# Fitting a minibinder to Immunity protein 21

The binder covers a surface of Immunity protein 21, from Actinomycetes, made mostly of loops and a short helical stretch. Acidic side chains lie among nonpolar patches and exposed backbone.

Target sequence: MTVSWTHVGRLWTNGEPFLAVDAGLREAWRGSSDDQFDQVVDLGWQDTGIAVGTGRAVLVGGDGVVRDDSWIEVLTAQDGSIAVVQASGSRYPDTVADALRFPHTDDQVGEVLRVPSGVLALFSAAVDGAGAHSTPLAPARPGPVPLRHGPPSSLRVDPGLLLPVTATSFQLRVRWYTALDDDACFARWLLTPVRSTHM

Starting binder, 76 residues: MSRERKRLIRAFILYHELKLRLYKKYGPEGISDVLTEDDIDEIIEDYVSHLDAEDREFIEKFLRRRFRYLLRHRRR

Backbone model:
């Protein structure tokens, strides 16, 4: 029996990473209006997250080696896992599928993400989480993986995403640039539910 | 749509356009290999020089931060 992934949305990066953060914390991020994106610019390559108000966000997307500006695909599994995939290649849906099946035992172990509100917000780290300097967040919607990876047809910034989740804590694992064949490559951020050891 | 959100959208469009112009001029990896952060700052200042002062300040900071991220976080 294989794990089945459901595509629930996509995000357009212009080369910057996205925050994945508890929706209850989104108003505390002022990437644009209070220049908090400078903190992201100053992070080292080993840093997988950043402070947001009284909590933390993790950074997803923005690998820069897979593609500078690209779609980032967001998928969920039945066990509550979340995958974020940045992929390139002429067989795009196959590359996304390969990224989802790729082993994660060698991945960089990141921090634990906490989502006490039960809703994960994903939005560009370069904007505010809410208010006049933010982009809208769209609800997650199941659907097929898109066939095309080309740029959006619009000159507007695409929405971020609101994703209801069934777990409140996730272990992050990161797979940076990984080549598959001549023109296929990906990077991947996996969020796997973890059990509370305090109860 | 608020004026601030329209300005933010404009900033993303201008970043995309400038980045593509620089890629065409310096090649696919040439931005990071040829240009320093100070070079990029000077290029940005000239690129946005025609904008109204309020929009220029915001967009110049936006572009500088994006190019800083691009230069500092490429993984090879």

Binder helix 1 lies against the target loops bearing N14, V127, H133 and V157. Binder helix 4 meets the target around F37 and V41, and the tail beyond it reaches target W45. Below, residues belong to the binder unless assigned to the target. All structures and outcomes here are computed rather than measured. Each trial edits the running best, which is initially the starting design.

1. Y15N and Y69S together are predicted to weaken binding. Y15, in helix 1, rests against target N14, while Y69, in helix 4, nestles among target G15, E16, P17, F37, V40 and V41. Small polar side chains probably cannot fill the space these rings leave, although the variant cannot be placed reliably on the target. Neither edit is kept.

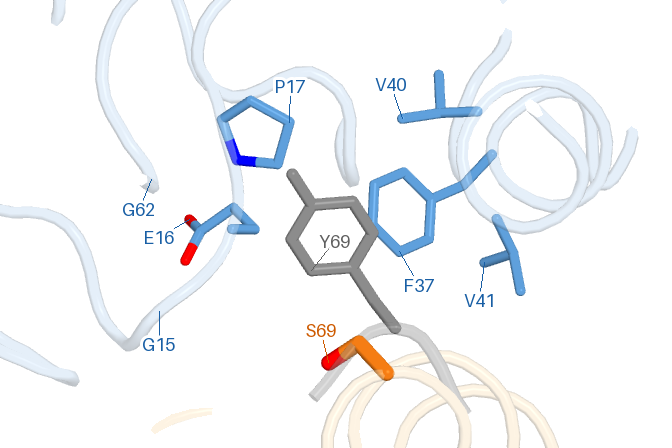
Y69S overlaid on the earlier pose, with the old side chain gray, the new one orange, and target residues including P17, F37 and V41 blue. Throughout, dashed lines are the polar contacts of just the one model drawn; the text follows the consensus of the predictions, so the two can differ.

2. R5V with Y69K is predicted to destabilize the complex. In helix 1, R5 hydrogen-bonds to the backbone of target G131 and S134, which a valine side chain cannot do. Lysine at 69 brings a charge to a largely nonpolar patch. Either could be costly, but the variant's pose is uncertain. The starting design stays.

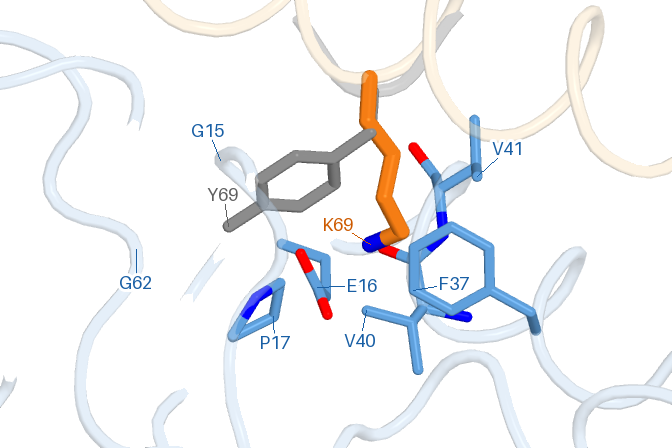
Y69K overlaid on the earlier pose, near target E16, F37 and V40.

3. The variant carrying F12I and Y69R is predicted to bind worse and is dropped. F12, in helix 1, originally covers target V127 and V157; the new contacts cannot be assigned with confidence. Serine, lysine and arginine at 69 all accompany losses, suggesting that the ring matters, though none is tested alone.

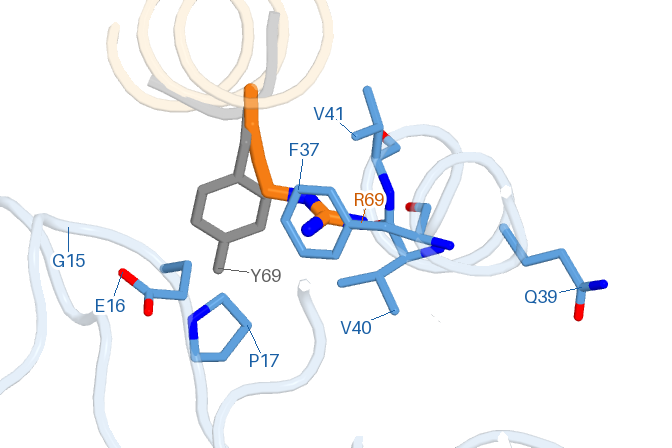
Y69R overlaid on the earlier pose, near target P17, F37 and V41.

4. F58N and R68L, both in helix 4, are predicted to be damaging and are set aside. F58 only grazes target S32 and H133, as R68 does target V41. These faint contacts do not explain the loss, and the variant has no dependable pose to examine.

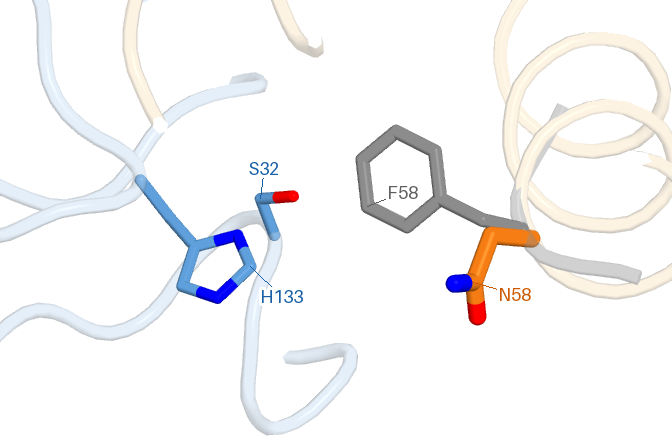
F58N overlaid on the earlier pose, beside target S32 and H133.

5. With S2R and H73W, predicted affinity decreases. S2, near the amino terminus, hardly reaches target A132, whereas H73, in the tail, leans on target V41 and hydrogen-bonds to its backbone. Tryptophan may be too bulky to keep that arrangement, but the variant's placement is unreliable. Both edits are discarded.

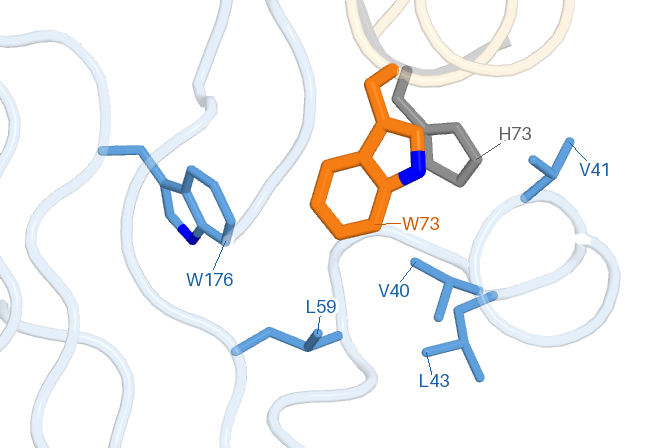
H73W with target V40, V41, L43 and W176.

6. I13E and P28K are predicted to strengthen binding greatly. In helix 1, I13 lies against target L155, while E13 lies against target R156, where its negative charge plausibly helps. In helix 2, P28 has no lasting partner, but K28 meets the oppositely charged target D68. Elsewhere, R66 leaves target A126 for target F37 and the backbone of target N14, and R5 loses a backbone hydrogen bond to target A132. Better charge matching may explain the gain, though neither edit can be credited alone. This variant becomes the running best.

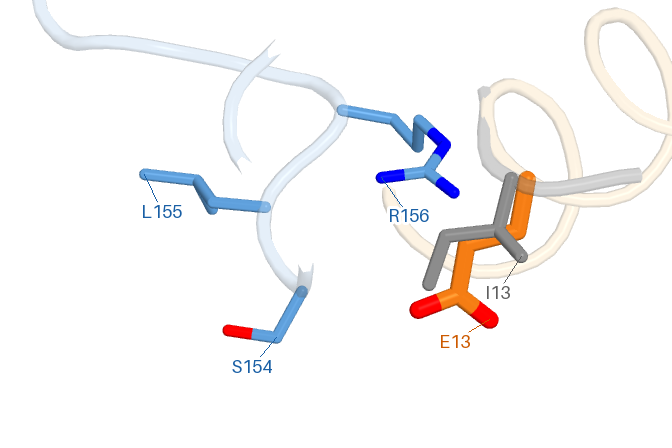
I13E beside target S154, L155 and R156.

7. L70H with R72I is predicted to destabilize the complex severely. In helix 4, L70 touches target D63, and R72 lies across target V41 to form a salt bridge with target D42. Isoleucine cannot supply that charge pair, a likely part of the cost, although the new pose is too uncertain to tell. The running best stands.

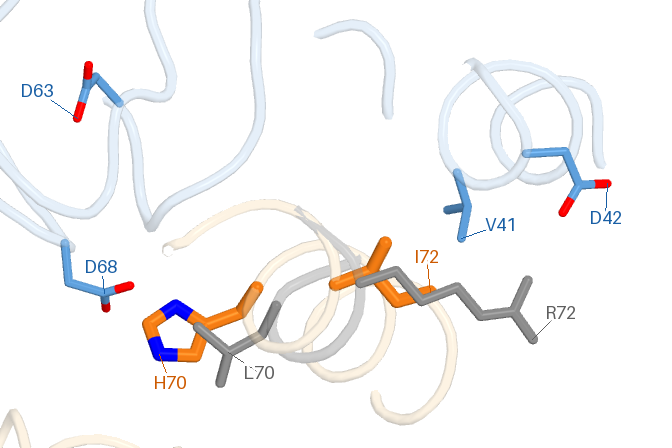
L70H and R72I with target V41, D42, D63 and D68.

8. L20Q and R66N are predicted to be advantageous. L20, in helix 1, makes no sustained contact, whereas Q20 hydrogen-bonds to target D69. In helix 4, R66 gives up its salt bridge to target E16 and its bond to the backbone of target N14, and the shorter N66 merely skims the surface. Meanwhile, H16 gains a hydrogen bond to target R156, I9 meets target V157 and F58 meets target S32, while K28 slips from target D68. The pair may let the helices settle more favorably. Both edits join the running best.

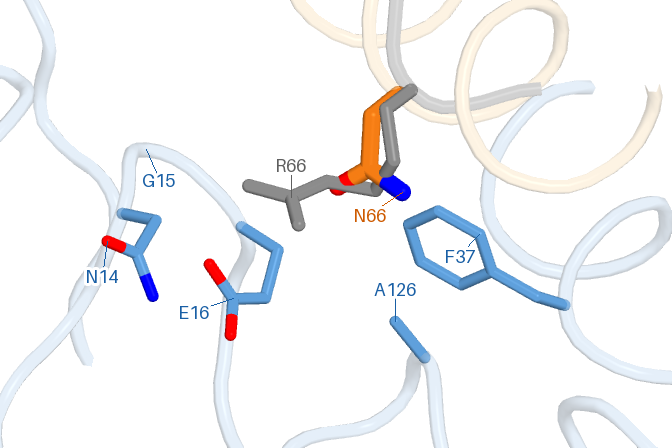
R66N near target N14, E16, F37 and A126.

9. I9V and K19A, both in helix 1, are predicted to weaken binding. Valine scarcely reaches target V157, and alanine loses K19's salt bridge to target D69 and hydrogen bond to the backbone of target N14. The bond from H16 to target R156 also disappears. New contacts from Y15 and the tail apparently cannot compensate, and the edits are dropped.

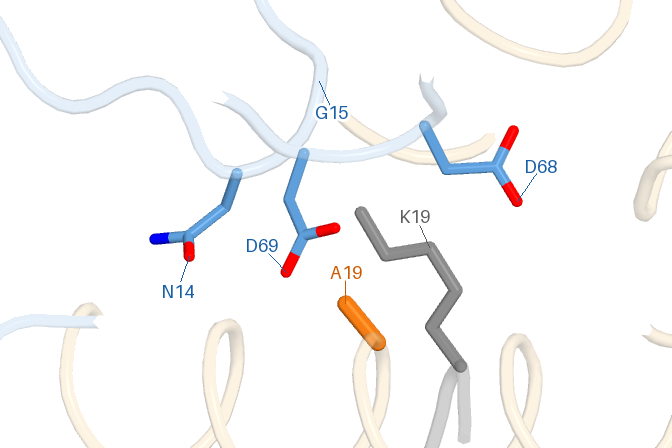
K19A with target N14, D68 and D69.

10. Q20I with R76Y is predicted to be tolerated, with no clear gain. Isoleucine loses the hydrogen bond to target D69. In the tail, position 76 moves from target W45 to target Y177, while R75 settles against target W45. Either the Q20 bond is worth little or the tail offsets its loss. The running best is unchanged.

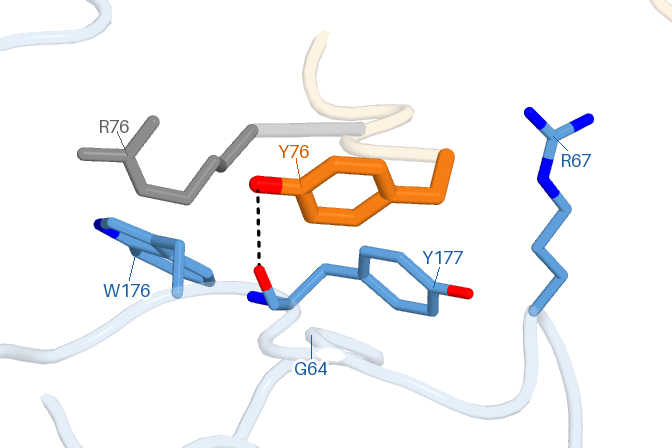
R76Y near target W176 and Y177, with the old binder overlaid on the new pose.

11. With R5F and K19H, the design is predicted to bind worse. F5 rests on target S134 and T135 in place of arginine's hydrogen bond to the backbone. H19 bonds to target D68 instead of target N14 and D69, while Q20 and Y23 lose their hydrogen bonds to that acidic loop. Shorter and mostly neutral, histidine may be a poor substitute for lysine here. Neither edit is retained.

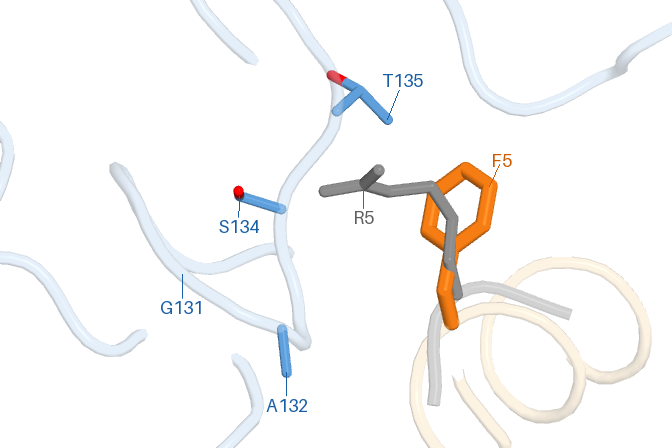
R5F beside target G131, S134 and T135.

12. R5Q and N66Q leave predicted affinity about the same and are not carried forward. Position 5 exchanges its bond to the backbone of target S134 for a backbone-to-backbone bond with target A132. Q66, like N66, only brushes the target. Q20's bond to target D69 and R65's salt bridge to target D38 both lapse, suggesting that neither is essential.

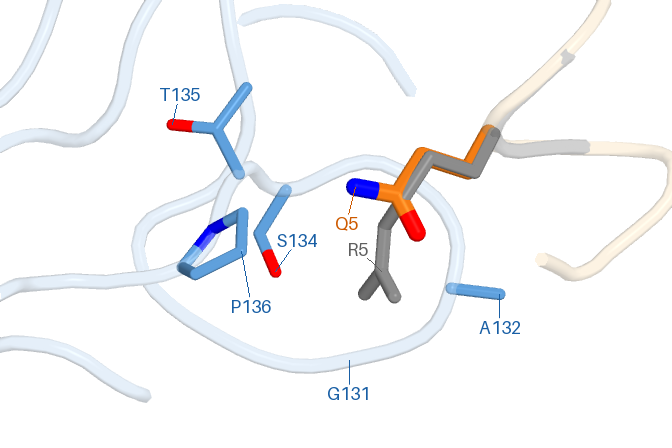
R5Q beside target A132, S134 and P136.

13. R72L and R75A are predicted to be damaging. Leucine loses the salt bridge to target D42 and most of the contact with target V41. Alanine removes only glancing contacts with target W45 and V65, and H73 gains a bond to the backbone of target L43. As in trial 7, losing R72 is a plausible cause. The running best stays.

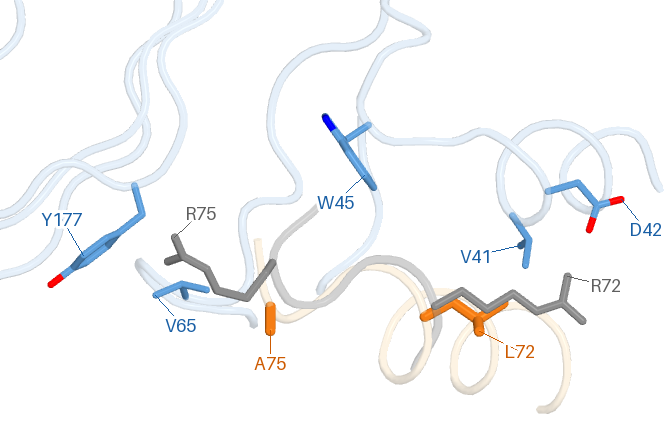
R72L and R75A with target V41, D42, W45 and V65.

14. Predicted affinity, after the edits Q20N and H73Y, decreases. The shorter N20 no longer reaches target D69. Y73 trades histidine's bond to the backbone of target V41 for one to target G62, and spreads over target W45, D63 and G64. R72 also leaves target V41 and D42 for the backbone of target L43, so the larger ring may gain its contacts at a neighbor's expense. The pair is discarded.

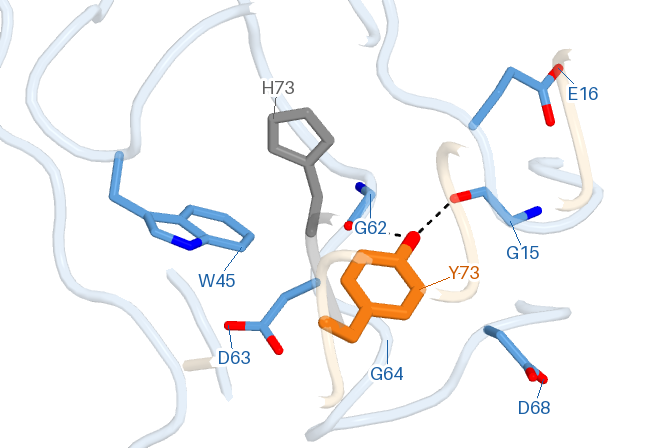
H73Y among target W45, G62, D63 and G64.

15. K28A and D52S are predicted to be neutral for binding, and the running best stands. K28 by now only skirts target G64 and D68, and alanine makes no lasting contact. Loop position 52 has no regular target partner with either side chain. The lysine introduced in trial 6 therefore seems dispensable in this background.

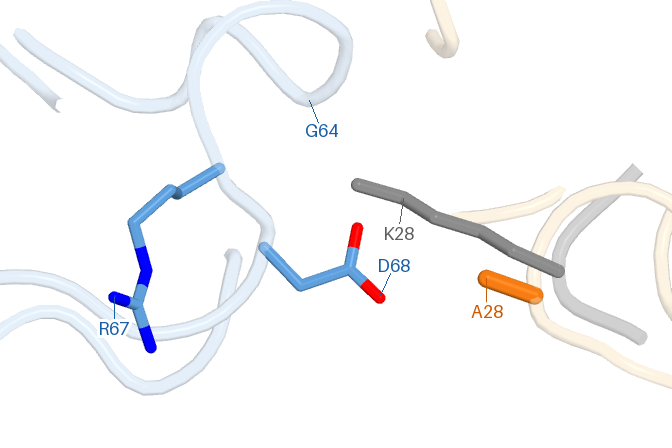
K28A near target G64, R67 and D68.

16. K19E with R65F is predicted to destabilize the complex. E19 forfeits lysine's bonds and places a negative charge near target D68, while H16 and Q20 lose their hydrogen bonds. In helix 4, F65 still covers target D35, F37 and D38, but without arginine's salt bridges to the aspartates. Both edits appear to spoil the charge match, and neither is kept.

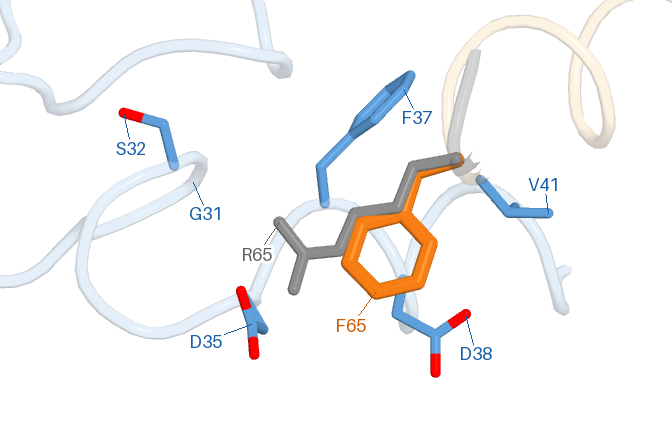
R65F with target D35, F37 and D38.

17. R74F and R76Y are predicted to leave binding essentially unchanged and are not adopted. Like R74, F74 makes only slight contact with target W45. Y76 leaves that residue for target G64, V65, V66 and Y177, and R75 takes its place. As in trial 10, extra packing at the tail's end brings no evident benefit.

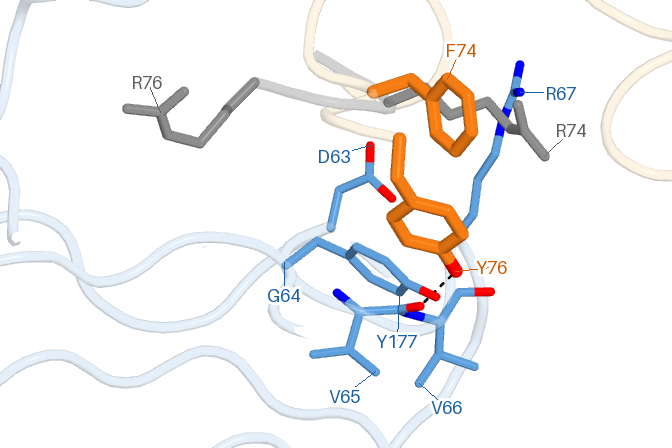
R74F and R76Y near target G64, V65 and Y177, with the old binder overlaid on the new pose.

18. K19D and R72K are predicted to weaken binding sharply. D19 loses lysine's bonds and sits near the like charge of target D68, while I9, H16 and Y23 lose contacts along helix 1. K72 stays positive but bonds to the backbone of target V41 and L43 instead of pairing with target D42. Repulsion and lost salt bridges probably outweigh new contacts from Y15 and Y69. The edits are rejected.

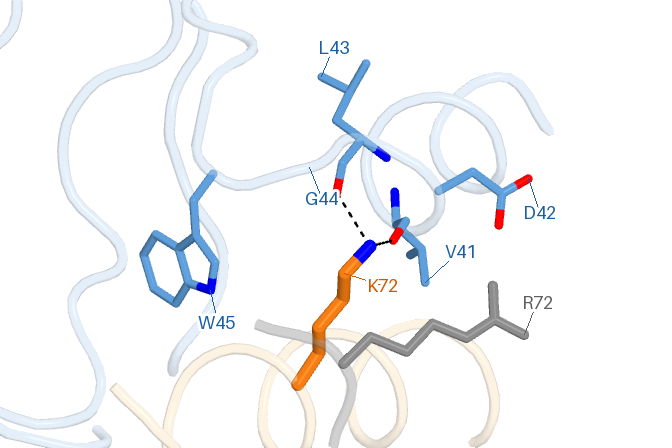
R72K beside target V41, D42 and L43.

The best design overall comes from trial 8 and carries I13E, L20Q, P28K and R66N. It is predicted to bind far better than the start, and its interface is modelled with confidence.

Final binder: MSRERKRLIRAFELYHELKQRLYKKYGKEGISDVLTEDDIDEIIEDYVSHLDAEDREFIEKFLRRNFRYLLRHRRR

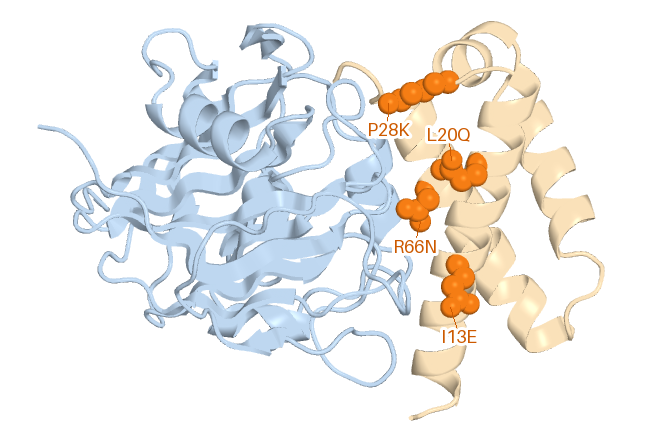
The whole final complex, with the target pale blue, the binder pale orange, and side chains that differ from the start as orange spheres.

The predictions favor a binder that combines nonpolar packing with positive charges facing the target's acids. On helix 1, L8, I9 and F12 supply hydrophobic side chains for the patch around target V127 and V157. H16, Q20 and Y23 offer hydrogen bonds to the loop bearing target D68 and D69, though the Q20 bond appears expendable. On helix 4, the aromatic Y69 covers target P17, F37, V40 and V41. Lysine suits position 19, opposite target D69, and arginine suits position 72, opposite target D42, while K61 and R65 serve the patch at target D35 and D38.

Positive charge is not favored everywhere: the predicted gains come with glutamate at 13, near target R156, and a neutral amide at 66. Positions 28, 52, 74 and 76 appear permissive. Because the edits come in pairs, preferences at single positions remain inferences. With that caution, the predictions argue against acids at 19, small or charged replacements for Y69, larger rings at 73, and any edit that separates R72 from target D42, even a change as mild as arginine to lysine.